Scientist: The target is a VOC domain-containing protein from Actinomycetes, possibly just one domain of it: MIRLRDVTYLVRDHAEALEFFVDALGFAVRQDETFDGGWRRVVVGPPGGGTGLVLALADDGAPVGRQAGTDVAFFLETDDFAAQHERMLRHGVHFREEPRREPYGTVAIFEDLYGGAWDLIEPPSA

The starting binder is a nanobody, numbered sequentially along its chain: QVQLQESGGGTVQPGGSLKLSCSAAPESGVIINAMGWFRQAPGQEREFVAGIRREGDRTYYADSVKGRFTISRDNAMNAVYLQMNSVKAEDTAVYYCAARLRFRSVRRIEGYQYWGQGTQVTVSS

Modelled complex:
Amino acid sequence: MIRLRDVTYLVRDHAEALEFFVDALGFAVRQDETFDGGWRRVVVGPPGGGTGLVLALADDGAPVGRQAGTDVAFFLETDDFAAQHERMLRHGVHFREEPRREPYGTVAIFEDLYGGAWDLIEPPSA
Amino acid sequence: QVQLQESGGGTVQPGGSLKLSCSAAPESGVIINAMGWFRQAPGQEREFVAGIRREGDRTYYADSVKGRFTISRDNAMNAVYLQMNSVKAEDTAVYYCAARLRFRSVRRIEGYQYWGQGTQVTVSS
């Protein structure tokens, strides 16, 4: 069987990206190692596990914040929308909309530190 | 929604020091996420110098000033400061204070919505 282990998230600076994901979103650092040649491997993800983000330093021409063009690139699930939403607002995370109730849950689009679009989703209760 | 005012500019000799201040007056209910210093020399584009976030102690510097300049703030982010040490002729510029409300990259000019009028720093012998 196979699993999607990690996806690449392009960054311009590890320190600012870690600040966004760890402080504003509440992610954990899963790996932060420097190898010979100076290459740094930084992986973050939700504390409960699942697919992680490899925070990869990008060249000037790379599509930082635009990895899905103008579409929503990532979907962050929470079991407590109100608490997660409040945390993100406290840290200055911009939400493009007020939370909506949909058949698939409570949802709102937010922007990451590069203006890239994400969904925050709480699925409906069982 | 945020008014910014720089002060402390002037003339300084190479190798000397100067401290810039920026006062912030946000409207009621407006919370500043980060503040930064930018500078513009004649004929040049405005460039990042230093930045600081309201949350945490994390500071950011352009490579050209790292180790020489220090950004700091008061607890309420009503003022930020730029301590300029070991100044060089290339530091001559108009220095602008800027503020951002959204969590964006501190280094990128596009993330800042509010700007002061600028204060001149001249490094001359």

How does it sit?

Colleague: It has no reliably predicted position on the target. Every structure and outcome we discuss is computed, and none comes from an assay.

Scientist: Quick check on R53K, in the binder's CDR2: predicted gain, loss, or wash?

Colleague: Loss. Lysine keeps the positive charge but offers fewer hydrogen-bond donors. Neither design settles into a pose, so contacts can't explain the drop.

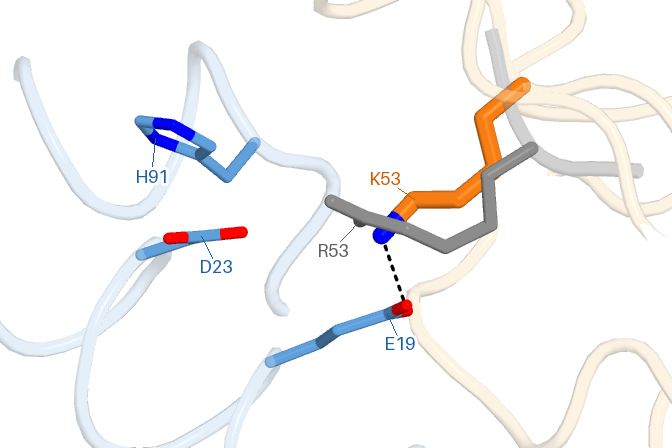
R53K near the target's Glu19, Asp23 and His91, with the old side chain gray, the new one orange and target residues blue. Throughout, dashed lines are the polar contacts of just the one model drawn; a bond that most other predictions lack is treated as absent in the text.

Scientist: Claim: R54K/Y60F/F103N and the starting design bind about equally in the model. True or false?

Colleague: False; the variant is predicted to bind worse. CDR2 loses a guanidinium group and a hydroxyl, and CDR3 loses an aromatic ring. The placement stays uncertain, and I can't single out a cause.

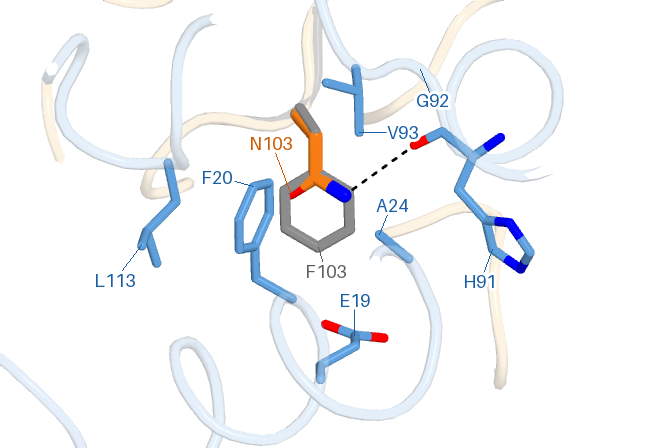
F103N with the target's Glu19, Phe20, Ala24 and Leu113.

Scientist: Does R54Y/F103Y/R108K lose or gain predicted affinity?

Colleague: It loses affinity. Tyrosines enter CDR2 and CDR3, while CDR3 position 108 stays positive. Again there is no dependable interface to interpret, so the starting design remains the current lead.

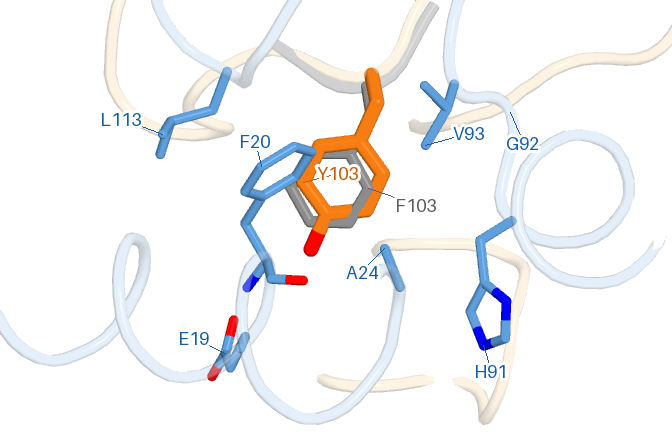
F103Y with the target's Glu19, Phe20, Ala24 and Leu113.

Scientist: Does E55L, in CDR2, improve the modelled fit?

Colleague: Yes, predicted binding improves, and a defined pose emerges. Leu55 rests against Arg90 and His91 in a target helix. Leucine probably suits the arginine's hydrocarbon stem and the histidine ring, and is cheaper to bury than glutamate. This becomes the current lead.

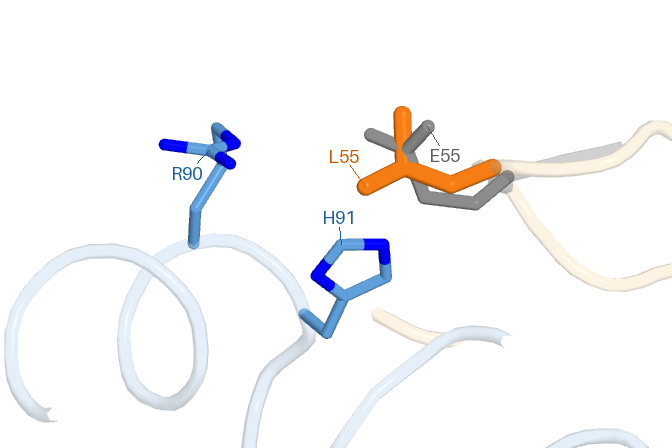
E55L with the target's Arg90 and His91.

Scientist: Does R102E/F103P/R104E, all in CDR3, help or hurt in the prediction?

Colleague: It hurts badly, and the pose is lost. Both arginines form salt bridges with the target's Glu111, which glutamates would repel. The lead's Phe103 nestles among the target's Glu19, Phe20, Ala24 and Leu113, and hydrogen-bonds backbone to backbone with Gly92. Proline has neither the aromatic ring nor a backbone NH. Any of these could matter.

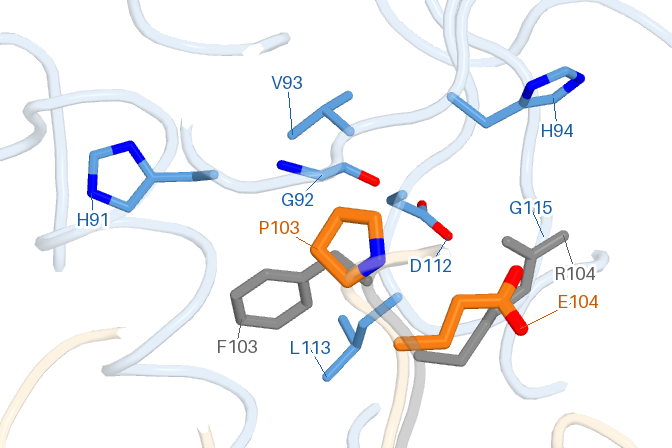
F103P/R104E, with the variant overlaid on the earlier design's pose, near the target's Gly92, His94 and Leu113.

Scientist: And Y60N: predicted gain, loss, or wash?

Colleague: A large loss. Tyr60, in CDR2, lies against the target's Glu16 and hydrogen-bonds to Glu19. With asparagine there is no reliable pose, plausibly because it lacks the ring's surface and reach.

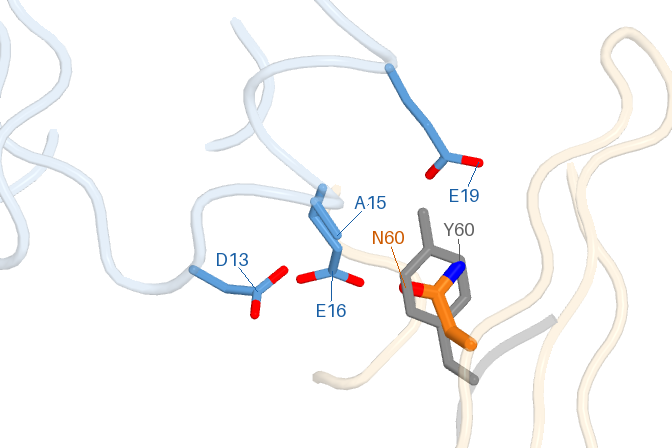
Y60N with the target's Ala15, Glu16 and Glu19.

Scientist: Y60R/S105Y should match the current lead in predicted binding. True or false?

Colleague: False; it comes out far worse, with no settled pose. Besides the Tyr60 contacts, it gives up the hydrogen bond from CDR3's Ser105 to the target's Glu16. Arginine might seem suited to those glutamates, but it may replace the ring poorly, or tyrosine may crowd the serine's space.

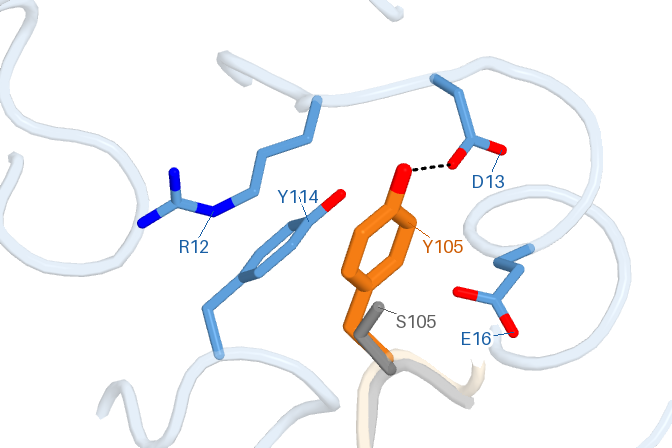
S105Y with the target's Arg12, Asp13, Glu16 and Tyr114.

Scientist: Is L101I, in CDR3, expected to lose or gain affinity?

Colleague: Neither, so the current lead stays. Both isomers only graze the target's Gly92. Elsewhere, contacts seem to trade off: for example, the binder's Arg53 and Arg58 gain salt bridges to Asp23 and Glu19, while its Asn33 and Arg102 lose hydrogen bonds.

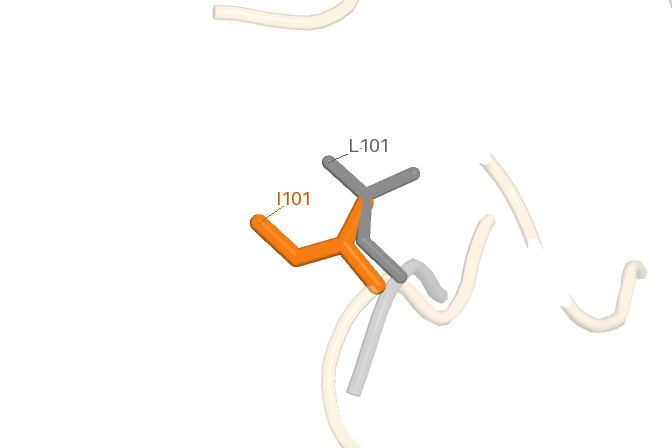
L101I, with no target residue close enough to draw.

Scientist: Does N33F, in CDR1, make for a better modelled interface?

Colleague: No, predicted binding worsens sharply, and the placement becomes uncertain. Asn33 hydrogen-bonds to the backbone of the target's His91, which a phenylalanine side chain cannot do. But L101I sheds that bond harmlessly, so the ring's bulk may be the bigger problem.

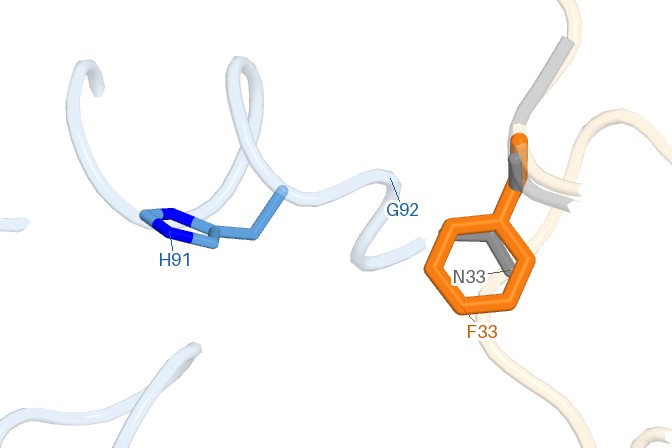
N33F with the target's His91 and Gly92.

Scientist: Does L55I/R102L/F103Y help or hurt predicted binding?

Colleague: It hurts greatly, leaving no dependable pose. Isoleucine reshapes the contact with the target's Arg90 and His91. Leucine cannot make Arg102's polar bonds to His94 and Glu111. Tyrosine brings a hydroxyl into Phe103's largely nonpolar niche. Their effects can't be separated.

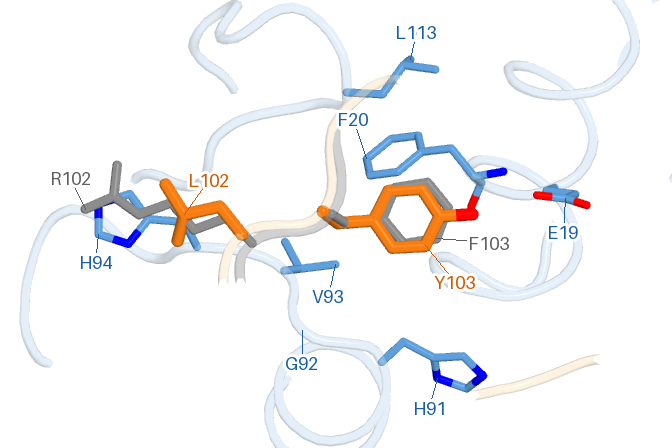
F103Y/R102L with the target's Phe20, Gly92, His94 and Leu113.

Scientist: R102Y/R108E, both in CDR3: predicted gain, loss, or wash?

Colleague: A large gain, making this the current lead. Tyr102 still leans on the target's His94, though arginine's hydrogen bond and salt bridge are gone. Arg108 sits near the target's like-charged Arg12, whereas Glu108 just brushes Leu113 and Tyr114. Relieved repulsion and a ring against histidine are both plausible reasons. The binder's Arg58 and Ser105 also gain packing on Ala15 and Tyr114, while Arg53 and Leu55 lose some.

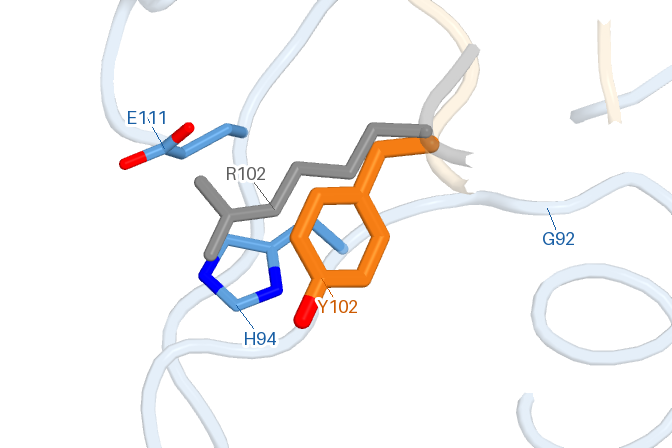
R102Y with the target's Gly92, His94 and Glu111.

Scientist: Claim: L101T/F103T leaves predicted binding about the same. True or false?

Colleague: False; it is far worse. Thr101 skims the target's Gly92 as leucine does. Thr103 keeps Phe20 and adds hydrogen bonds to the His91 and Gly92 backbone, but no longer reaches Glu19, Ala24 or Leu113. The binder's Asn33, Arg54 and Leu55 also lose contacts. I infer that new hydrogen bonds don't make up for an underfilled niche, though Thr101 may contribute.

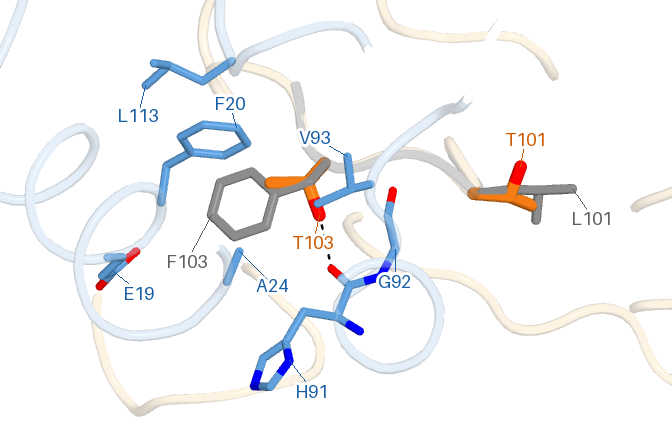
F103T/L101T with the target's Glu19, Phe20, Ala24, Gly92 and Leu113.

Scientist: Which way does predicted affinity go with R107K, in CDR3?

Colleague: Down. Arg107 only lightly touches the target's Asp13, and lysine keeps no lasting contact. Arginine's longer, broader tip may reach the acid better, though that is thin evidence.

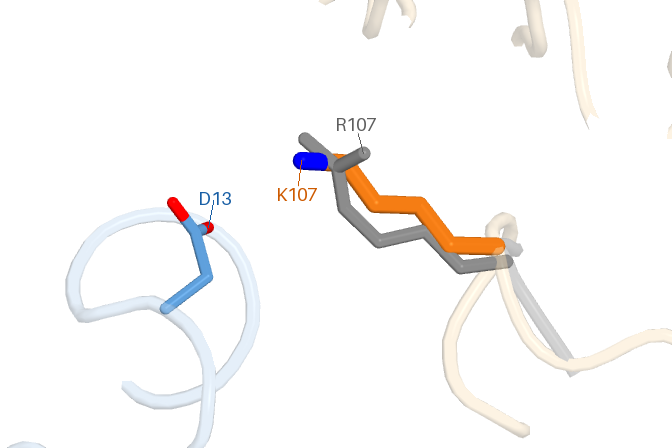
R107K with the target's Asp13.

Scientist: Does N33S/Y102L improve complementarity in the model?

Colleague: No, predicted binding is much worse, with no trustworthy pose. Serine may be too short for Asn33's bond to the target's His91, and leucine lacks the ring Tyr102 lays against His94. Both variants with Leu102 fare badly, but neither isolates it.

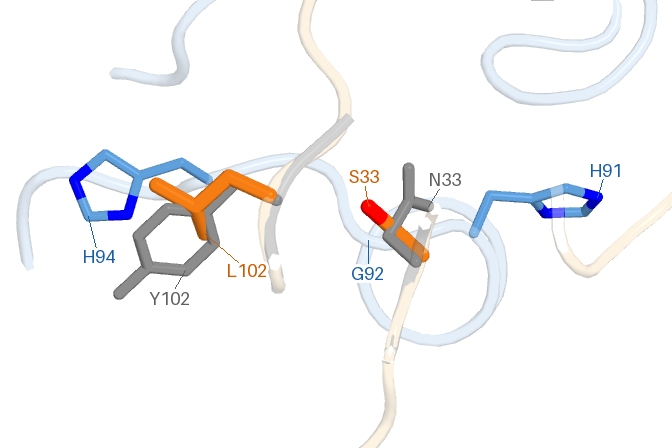
Y102L/N33S with the target's His91, Gly92 and His94.

Scientist: Is R53Y/D57G/S105A predicted to help or hurt?

Colleague: It hurts. Tyr53 trades arginine's salt bridges with the target's Glu16 and Glu19 for packing and a hydrogen bond on Glu16. CDR2 position 57 has no steady contact either way. Ala105 keeps the backbone bond to Leu113 and the packing on Tyr114, but loses serine's bond to Glu16. The binder's Asn33, Arg54 and Tyr60 lose hydrogen bonds too, so the cost may be spread out.

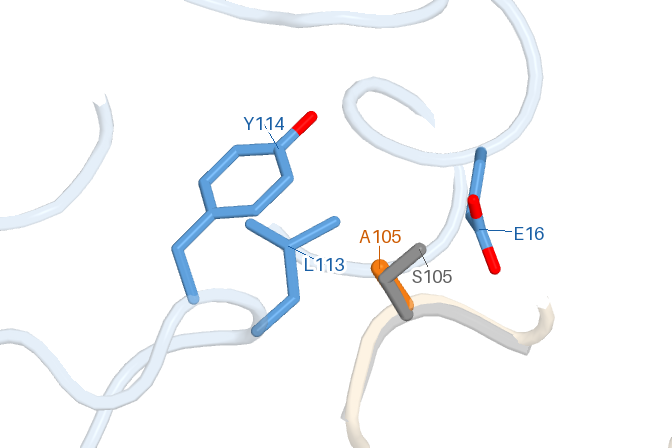
S105A with the target's Glu16, Leu113 and Tyr114.

Scientist: What about V106H, in CDR3: predicted gain, loss, or wash?

Colleague: A wash, so it isn't kept. Either residue hydrogen-bonds to the target's Glu16 through its backbone. Histidine adds packing there, perhaps offset by the binder's Arg53 losing its salt bridge to that glutamate.

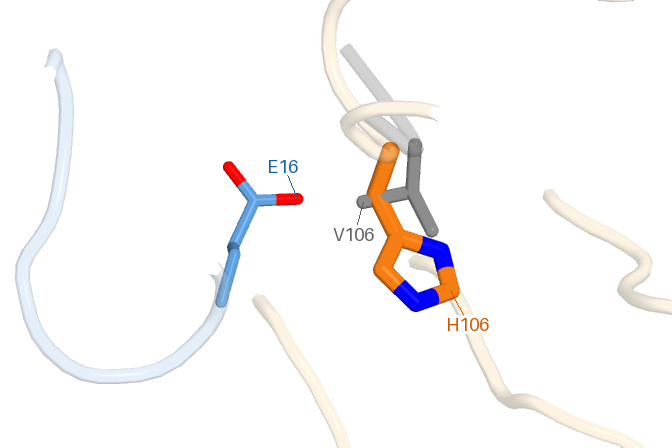
V106H with the target's Glu16.

Scientist: True or false: R53Y/R100Q/V106L and the current lead bind about equally in the model?

Colleague: False; the variant is predicted to bind better and takes over. Tyr53 gives up the salt bridges and lies against the target's Glu19. CDR3 position 100 has no steady contact before or after, and Leu106 keeps the backbone bond to Glu16. The binder's Leu55 regains Arg90, while Arg104 leaves Gly115, packs against Glu111 and hydrogen-bonds to Asp112's backbone. The interface may simply seat better, but no single mutation can be credited. Since R53Y also appears in a losing variant, its partners evidently matter.

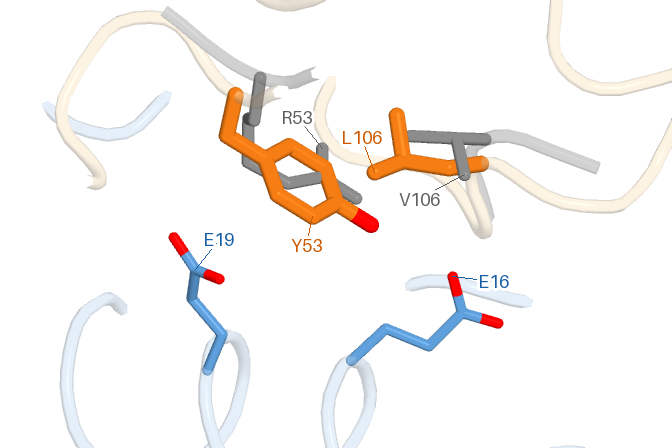
R53Y/V106L with the target's Glu16 and Glu19.

Scientist: Which design is best overall?

Colleague: That one, carrying R53Y/E55L/R100Q/R102Y/V106L/R108E. It has a well-defined modelled interface and is predicted to bind far better than the start: QVQLQESGGGTVQPGGSLKLSCSAAPESGVIINAMGWFRQAPGQEREFVAGIYRLGDRTYYADSVKGRFTISRDNAMNAVYLQMNSVKAEDTAVYYCAAQLYFRSLREIEGYQYWGQGTQVTVSS

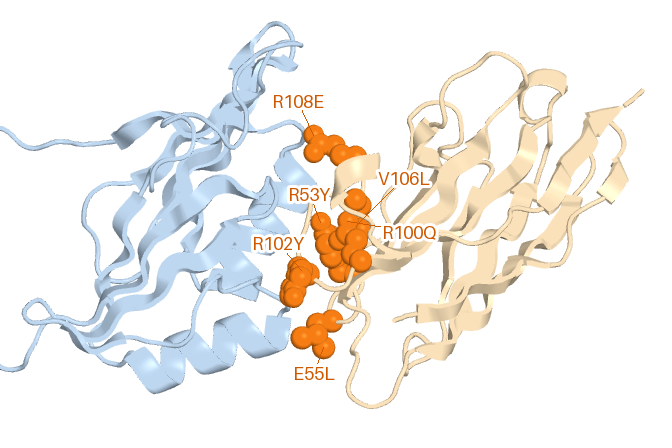
The whole final complex, with the target pale blue, the binder pale orange and side chains that differ from the start as orange spheres.

Scientist: So what does this target want from a binder?

Colleague: The predictions favor a CDR3 anchored by Phe103, filling the niche around the target's Phe20, Ala24 and Leu113, with backbone bonds to Gly92 and Leu113. Beside it, they favor aromatic Tyr102 against His94 and small, polar Ser105 bonding to Glu16. Charges are best matched locally: in the final model, the binder's Arg104, Arg107 and Glu108 pair with the target's Glu111, Asp13 and Arg12, respectively.

In CDR2, they favor nonpolar Leu55 against the target's Arg90 and His91, next to Arg54's hydrogen bond to the Arg90 backbone, and Tyr60 along Ala15, Glu16 and Glu19. Positions 101 and 106 tolerate some change.

Single mutations argue against phenylalanine at 33, glutamate at 55, asparagine at 60, and lysine for Arg107. Combined mutations suggest, less firmly, avoiding replacements for Phe103, leucine at 102, and like charges facing the target's Glu111 or Arg12.